# Reviewing an antibody Fv against a thioredoxin fold protein

The binder covers a surface of short helices and loops on a thioredoxin fold domain-containing protein, where hydrophobic side chains lie among acidic and basic ones. All structures and changes in binding described here are computed, and none has been checked by experiment.

Target sequence: MKVLCPDCKVINNVDPERTGARCGKCKTPLVPEAPGYPMEISDAQFGQAVLKSQVPVLLDLWGQSCPPCRQLAPVLKELAKVYSGRLKVAKLNVEQQPQAAERFGIRGIPTLILFKDGKELARTAGFQPLNRLEVFVRAAL

Starting Fv: VH: EVQLVQSGAEVKKPGASVKVSCKASGFTYNLGLSHWVRQRPGQGLEWIGWIRPQNGKTMFDPKFQGKARITVDASISTAYLELSRLRSDDTAVYYCSRNGMGYWGQGTLVTVSS VL: AVVMTQTPLSLPVTLGQPASISCKSSQSLLDSLGLNLLNWFQQRPGQSPKRLIYLASNRDSGVPDRFSGSGSGTDFTLKISRVEAEDLGVYYCWQSAQPPYTFGQGTKLEIK

Folding the sequences together gives this model.
């Protein structure tokens, strides 16, 4: 799998079954669970990917027919890069994976939910620029 | 702003049918399940069933199977509960509720008397 | 069907004092996502139910912080740290883990 170095942001290829991988350039320990890019997840993966995550998770509940969701996508890509190694950015398509949306009782999309240690810390709805998301996730870092 | 607005009170004779409406507004998409709940006079809440507005799939408490029918008209964002072969013990307030029961209609009193 | 048992069914309180309501289920309410599918509702006299707590412990929007939910699996508790006059009414737990989805019998919170 591809993993961005938390310090230099160089892409490394890492065997996800190995521990202790380091950046080939700067020798910083790599964190495959927070790889520096948004990860698509399903309802079946939710427990392991979100509730049992060893790093904080920002979960984007989104859909393809949602224009603000499409505007948010590049912002989340940049956020994941900036916080590689420290924050998992996960995306769940509620048009295909409806269970989490129903469980959390969301009224619309996009909805962003911040998790730490398997618990919801905060949520926000609608498009947010990068600087607002950086403030939003700080409570979990 | 999110609202669920139900149709007005109904008075029916035993053996008749009734159709209660629930119009939703303020939701961005048809997300989550649309539920119906009954409350008979002086009693607690009873779940009737749900419909998934996106595909029309339904599920019911077995005691309402064949008694209740739930439908949706997506073009006007409205869910319906139809009750058939009404009896006096069907007299109750009927609530619609949405999205994990985070939003509730005002309730519709259905009175069944001879 | 999953049986939801609330205790007590009637809870006389003095304003300003704490209150605690128990809800026990006949089966675990953990779902395949690892979430406890237990909710708490308040129904004030003459009003529609209002959700207070979802997923066992999350306060709904606009719910005062004197309300808290806890528990997992089969045993759940709703607490009110200091009862106010507006808190009087009937409280229901509700499970959505296994159809048919079932409510507890209700707990009437009333002035002593």
């Amino acid at each position: 799998m591809k993993v961005l170095c938390p310090d230099c942001k160089v892409i490394n290829n890492v065997d996800p079954e190995r521990t202790g991988a380091r950046c080939g350039k700067c020798k910083t320990p790599l964190v495959p669970e927070a790889p520096g890019y948004p990860m698509e997840i399903s309802d079946a993966q939710f427990g392991q990917a979100v509730l049992k995550s060893q790093v904080p998770v920002l979960l984007d509940l989104w859909g393809q027919s949602c224009p603000p969701c499409r505007q948010l996508a590049p912002v989340l890509k940049e956020l994941a890069k900036v916080y590689s190694g420290r924050l998992k950015v996960a995306k769940l398509n509620v048009e295909q994976q409806p269970q989490a949306a129903e469980r959390f009782g969301i009224r619309g999309i996009p909805t962003l939910i911040l998790f730490k240690d398997g618990k919801e810390l905060a949520r926000t709805a609608g498009f947010q620029p990068l600087n607002r998301l950086e403030v939003f996730v700080r409570a979990a870092l | 702003e999110v609202q669920l607005v139900q149709s007005g009170a109904e008075v029916k004779k035993p053996g008749a049918s009734v159709k209660v409406s629930c119009k939703a507004s303020g939701f961005t998409y048809n997300l989550g399940l649309s539920h119906w709940v009954r409350q008979r006079p002086g009693q607690g809440l009873e779940w009737i069933g749900w419909i998934r507005p996106q595909n029309g799939k339904t599920m019911f408490d077995p005691k309402f199977q064949g008694k209740a029918r739930i439908t949706v008209d997506a073009s006007i964002s409205t869910a319906y509960l139809e009750l058939s072969r009404l009896r006096s013990d069907d007299t109750a307030v009927y609530y619609c509720s949405r999205n994990g029961m985070g939003y509730w209609g005002q309730g519709t009193l259905v009175t069944v008397s001879s | 069907a999953v049986v939801m048992t609330q205790t007590p069914l009637s809870l006389p309180v003095t304003l300003g004092q704490p209150a605690s309501i128990s809800c026990k289920s006949s089966q675990s309410l953990l779902d395949s996502l690892g979430l406890n599918l237990l909710n708490w509702f308040q129904q004030r006299p003459g009003q529609s139910p209002k959700r207070l707590i979802y997923l066992a412990s999350n306060r709904d929007s606009g719910v005062p912080d004197r309300f808290s939910g806890s528990g997992s699996g089969t045993d759940f508790t709703l607490k009110i740290s200091r009862v106010e006059a507006e808190d009087l009414g009937v409280y229901y737990c509700w499970q959505s883990a296994q159809p048919p989805y079932t409510f507890g019998q209700g707990t009437k919170l009333e002035i002593k």

Numbering runs sequentially along each chain. Binder residues are marked HC (heavy chain) or LC (light chain), and unmarked residues belong to the target.

At the start, the heavy chain lies against Glu102 and the loop containing Ile106, Arg107 and Ile109. Light-chain leucines cover Phe46, Leu51, Arg103 and Phe104, while LC Asp31 forms a salt bridge with Arg103 and LC Tyr54 hydrogen-bonds to Glu120 and Arg123. Each mutant is compared with the working design, the best one up to that point.

## HC Y29F + G102A

If HC Y29F + G102A is tested, it should come out level with the starting design. HC Tyr29, in CDR-H1, hydrogen-bonds to the Ser65 backbone and rests against Cys66 and Ile109. Phenylalanine lacks the hydroxyl and keeps no stable contact, while HC Ala102 only brushes Gly105. New backbone hydrogen bonds elsewhere may offset the losses. Neither replacement is kept.

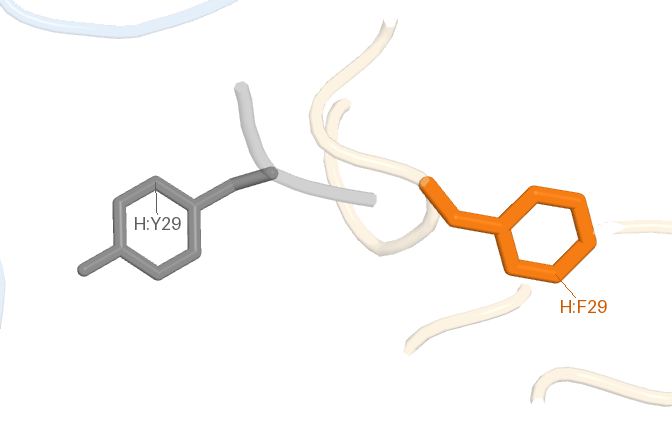
HC Y29F with the old binder overlaid on the new pose, old side chain gray and new orange; target residues, blue in other close-ups, are too distant to appear. The close-ups each come from a single predicted structure, whose polar contacts are dashed; the discussion ignores those that don't recur across predictions.

## LC N58S

In a word, the prediction for LC N58S is neutral. Asparagine and serine at this CDR-L2 position both just graze Glu120, so exchanging small polar side chains here probably matters little. LC Asn58 stays.

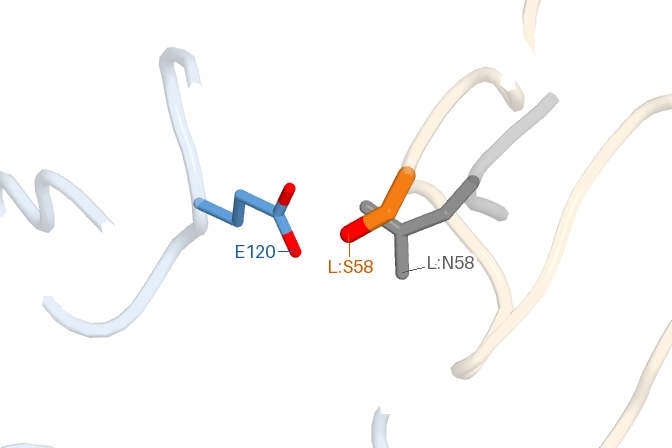
LC N58S beside Glu120.

## LC L37Y

Modelled with the target, LC L37Y seems a weaker binder. LC Leu37, in CDR-L1, sits against Arg103, which the larger tyrosine hardly reaches. The salt bridge from LC Asp31 to Arg103 disappears, as does the contact of LC Leu35 with Phe104, suggesting that the ring unsettles its neighbours. The mutant is dropped.

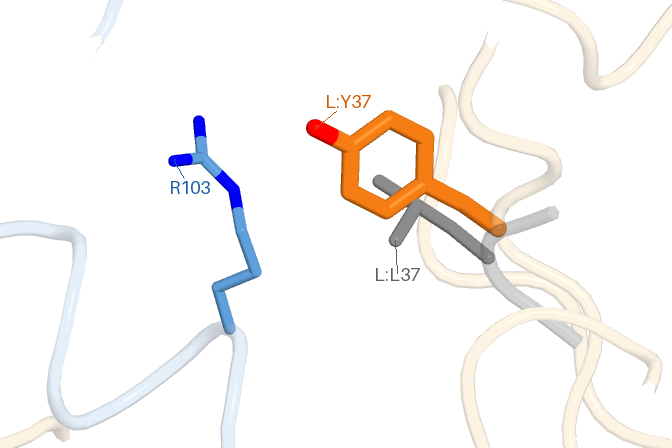
LC L37Y beside Arg103.

## LC L55E

In this model, LC L55E appears to leave the Fv worse at binding. The CDR-L2 leucine covers Arg103 and Phe104. Glutamate gives up that packing and brings a negative charge close to Glu120, and both effects plausibly contribute. LC Leu55 stays.

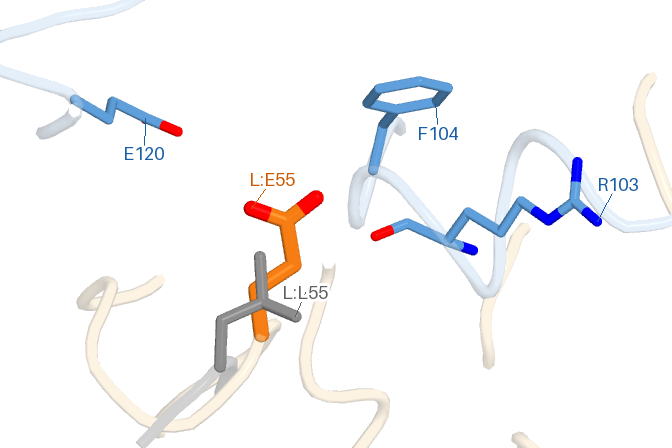
LC L55E with Arg103, Phe104 and Glu120.

## LC G34E

LC G34E is worth a look because it improves predicted binding. The CDR-L1 glycine has only a glancing contact with Leu51, whereas glutamate lies against Gly47 and forms a salt bridge with Lys52. HC Arg52 also pairs with Glu102, although heavy-chain backbone hydrogen bonds to that residue are lost. Reaching a free positive charge likely explains the gain, and this mutant becomes the working design.

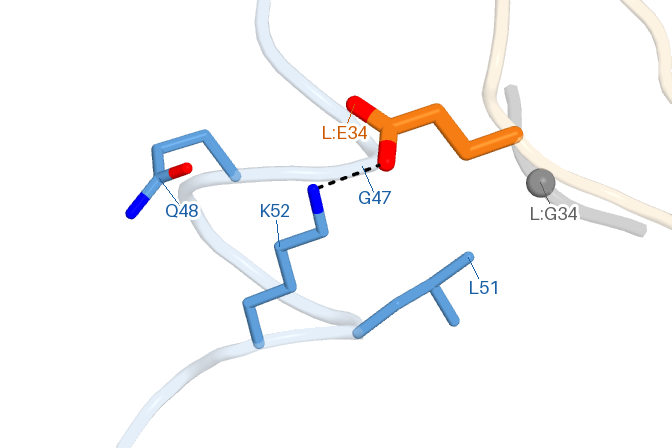
LC G34E with Gly47, Gln48, Leu51 and Lys52.

## HC N99A

With HC N99A, the binder likely ranks above the working design. HC Asn99, in CDR-H3, contacts Gly105 and hydrogen-bonds to the Ile106 backbone. Alanine keeps only the Gly105 contact, but HC Tyr103 now lies against Arg107 and hydrogen-bonds to it. A smaller side chain may let the loops fit together well enough to outweigh the lost bond. The replacement is carried forward.

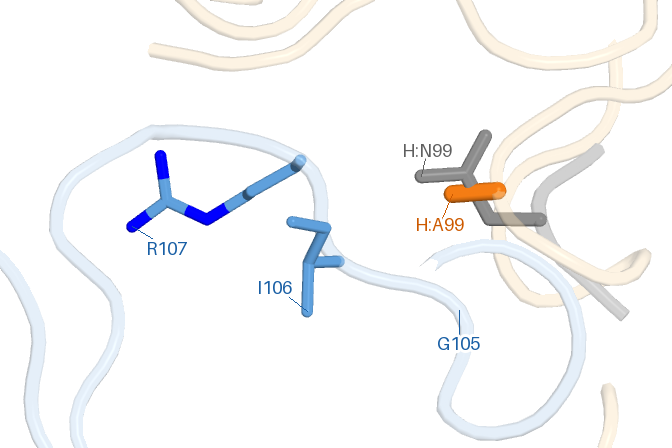
HC N99A with Gly105, Ile106 and Arg107.

## LC S32N + S96L

In a test, LC S32N + S96L should finish ahead of the working design. LC residue 32 stays peripheral, skimming Gln99 as serine and Asp43, Ala44 and Arg103 as asparagine. In CDR-L3, LC Ser96 has no lasting contact, but leucine settles against Glu102. HC Leu31 gains contacts with Ala101 and Ile109, while the salt bridge from HC Arg52 to Glu102 is lost. Added packing is a plausible cause, though neither replacement can be credited alone. Both join the working design.

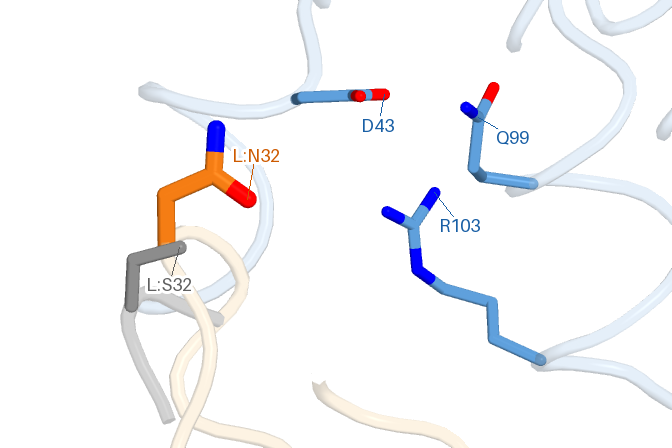
LC S32N with Asp43, Gln99 and Arg103.

## HC L33Y

The one-word forecast for HC L33Y is neutral. Leucine and tyrosine at this CDR-H1 position both lie against Pro98 and Glu102 and make the same backbone hydrogen bond to Glu102. The ring seems to add little, and the working design is unchanged.

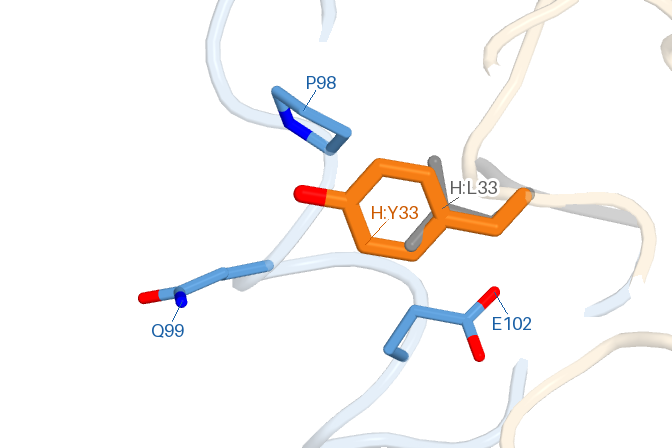
HC L33Y with Pro98, Gln99 and Glu102.

## HC Q54R

In the modelled complex, HC Q54R seems no different as a binder. The CDR-H2 glutamine is only loosely in touch with Glu95 and Gln96, while arginine hydrogen-bonds to the Glu95 backbone and to Gln96. Such bonds may gain little over bonds to water. The replacement is not adopted here.

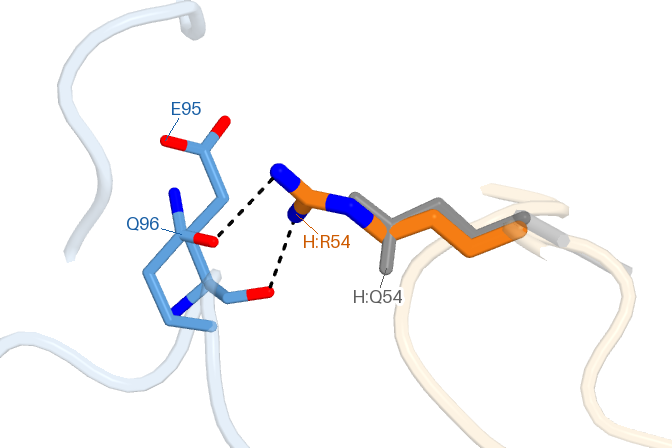
HC Q54R with Glu95 and Gln96.

## HC F27Y + T28Y + LC Y54D

HC F27Y + T28Y + LC Y54D appears, in this model, to leave the Fv far worse at binding. In the working design, HC Phe27 rests on Arg107, HC Thr28 bonds to it backbone to backbone, and the framework residue LC Tyr54 engages Glu120 and Arg123. The mutant cannot be placed reliably on the target, so its contacts are unknown and no single replacement can be blamed. All are discarded.

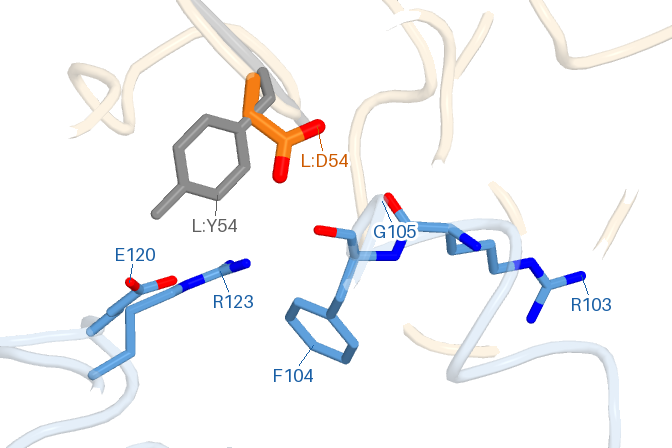
LC Y54D with Arg103, Phe104, Gly105, Glu120 and Arg123.

## HC A99K

HC A99K deserves attention because it sharply impairs predicted binding. Alanine fits against Gly105 and Ile106, whereas lysine makes only faint contact with them, Glu102 and Arg107. HC Leu31 also loses Ala101 and Gly108. Since alanine outranks both asparagine and lysine, the site probably has little room for a larger, polar side chain. HC Ala99 stays.

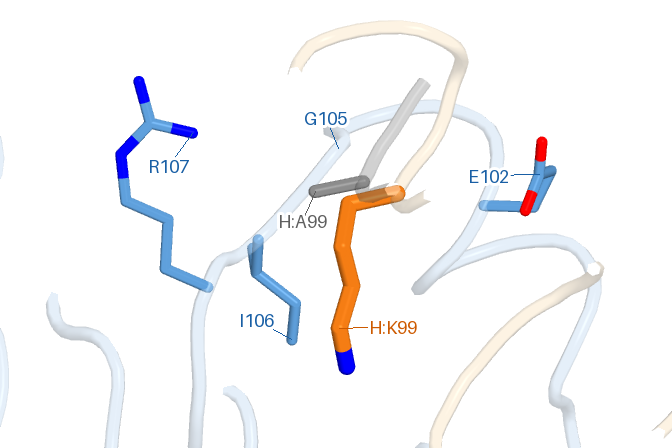
HC A99K with Glu102, Gly105, Ile106 and Arg107.

## HC F27E

With HC F27E, the binder likely ranks far below the working design. An acid might seem a natural partner for Arg107, but glutamate holds no stable contact where the phenyl ring lay against that residue. HC Val2, HC Gly26 and HC Thr28 lose their hold on Arg107 too, so the ring may organize this part of CDR-H1. The mutant is set aside.

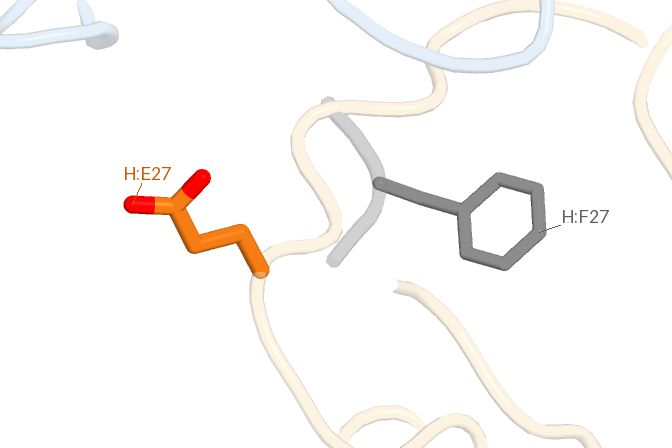
HC F27E with the old binder overlaid on the new pose and no target residue near enough to draw.

## HC F27D

If tested, HC F27D should fall far behind the working design. The shorter acid scarcely reaches Arg107, and the same neighbours lose their contacts. LC Arg51 also ends up near Arg107, setting like charges together. Both acids point to a need for packing here that opposite charge cannot meet. HC Phe27 stays.

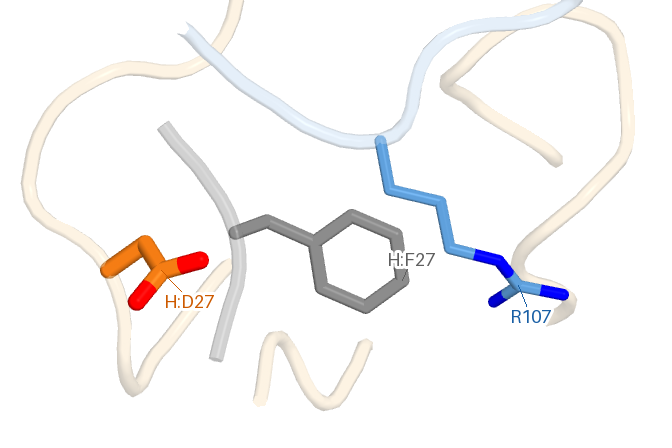
HC F27D beside Arg107.

## HC L33Y + Q54R

Summed up in a word, HC L33Y + Q54R is predicted to be neutral. HC Tyr33 reproduces the leucine's contacts with Pro98 and Glu102, and HC Arg54 only skims Glu95 and Gln96, as glutamine does. The working design stands.

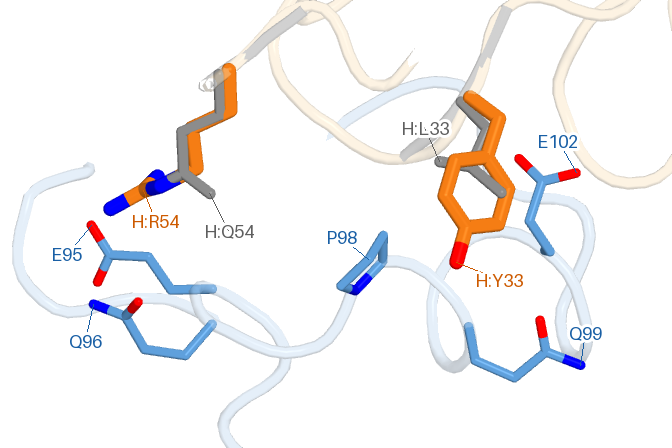
HC L33Y + Q54R with Glu95, Gln96, Pro98, Gln99 and Glu102.

## HC L33Y + Q54R + LC L37A

Modelled in complex, HC L33Y + Q54R + LC L37A seems a stronger binder. HC Tyr33 still covers Pro98 and Glu102, though without the backbone bond, and HC Arg54 now forms a salt bridge with Glu95. Because the heavy-chain pair alone is neutral, LC L37A makes the difference in this background. Local contacts do not show why, as both leucine and alanine at LC position 37 only graze Arg103 here. Less bulk may let the Fv settle differently, which would fit the poorer result with tyrosine. All three are carried forward.

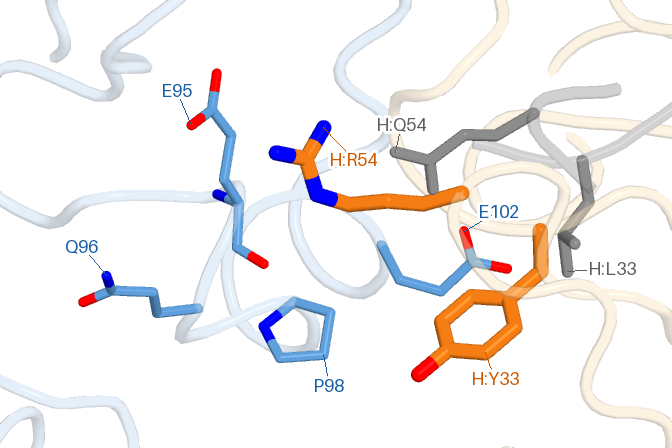
HC L33Y + Q54R with Glu95, Gln96, Pro98 and Glu102.

## HC Y33V

In this model, HC Y33V appears to leave the Fv no better or worse at binding. Valine gives up the tyrosine's contact with Pro98 and hardly reaches Glu102, while LC Leu96 comes to rest against Glu102. The position seems tolerant of size, and HC Tyr33 stays.

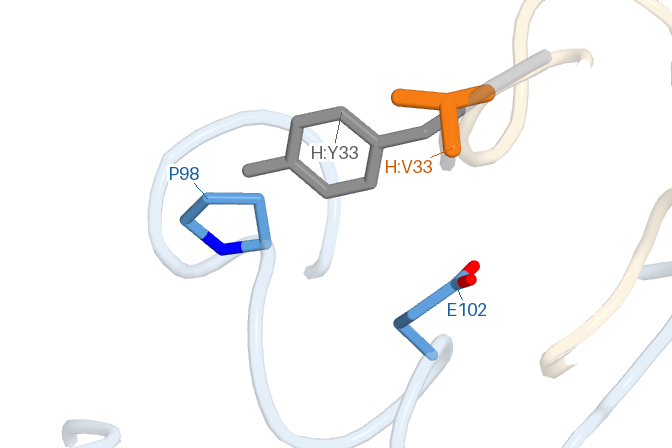
HC Y33V with Pro98 and Glu102.

## The resulting design

The best design carries HC L33Y + Q54R + N99A and LC S32N + G34E + L37A + S96L. It is predicted to bind far better than the starting Fv, with a confidently modelled interface.

Final Fv: VH: EVQLVQSGAEVKKPGASVKVSCKASGFTYNLGYSHWVRQRPGQGLEWIGWIRPRNGKTMFDPKFQGKARITVDASISTAYLELSRLRSDDTAVYYCSRAGMGYWGQGTLVTVSS VL: AVVMTQTPLSLPVTLGQPASISCKSSQSLLDNLELNALNWFQQRPGQSPKRLIYLASNRDSGVPDRFSGSGSGTDFTLKISRVEAEDLGVYYCWQLAQPPYTFGQGTKLEIK

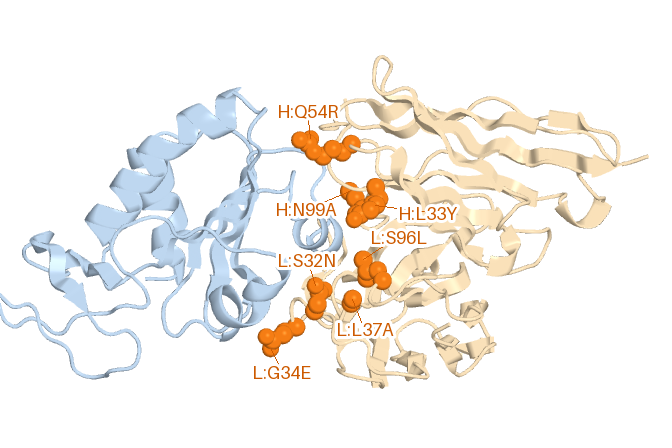
The final complex, with the target pale blue, the binder pale orange and side chains that differ from the start as orange spheres.

## What this target wants from a binder

The predictions favor packing around the target's arginines. Arg107 is held by the ring of HC Phe27, supported by HC Val2, HC Tyr103 and the CDR-H1 backbone. Arg103 and the hydrophobic patch of Phe46, Leu51 and Phe104 are covered by leucines at LC 33, 35, 55 and 96, with LC Asp31 pairing with Arg103. LC Tyr54 links this patch to Glu120 and Arg123, though it is never varied alone.

The models also favor alanine at HC 99, against Gly105, and a small residue at LC 37, at least alongside HC Tyr33 and HC Arg54. An acid at LC 34 suits Lys52, whereas arginine at HC 54 pairs with Glu95 in the final design but brings no predicted gain alone. HC 33 and LC 58 tolerate the replacements tried.

The predictions argue against acids at HC 27 or LC 55, lysine at HC 99 and a bulky ring at LC 37. Added charge looks most useful where it reaches a partner without displacing existing packing.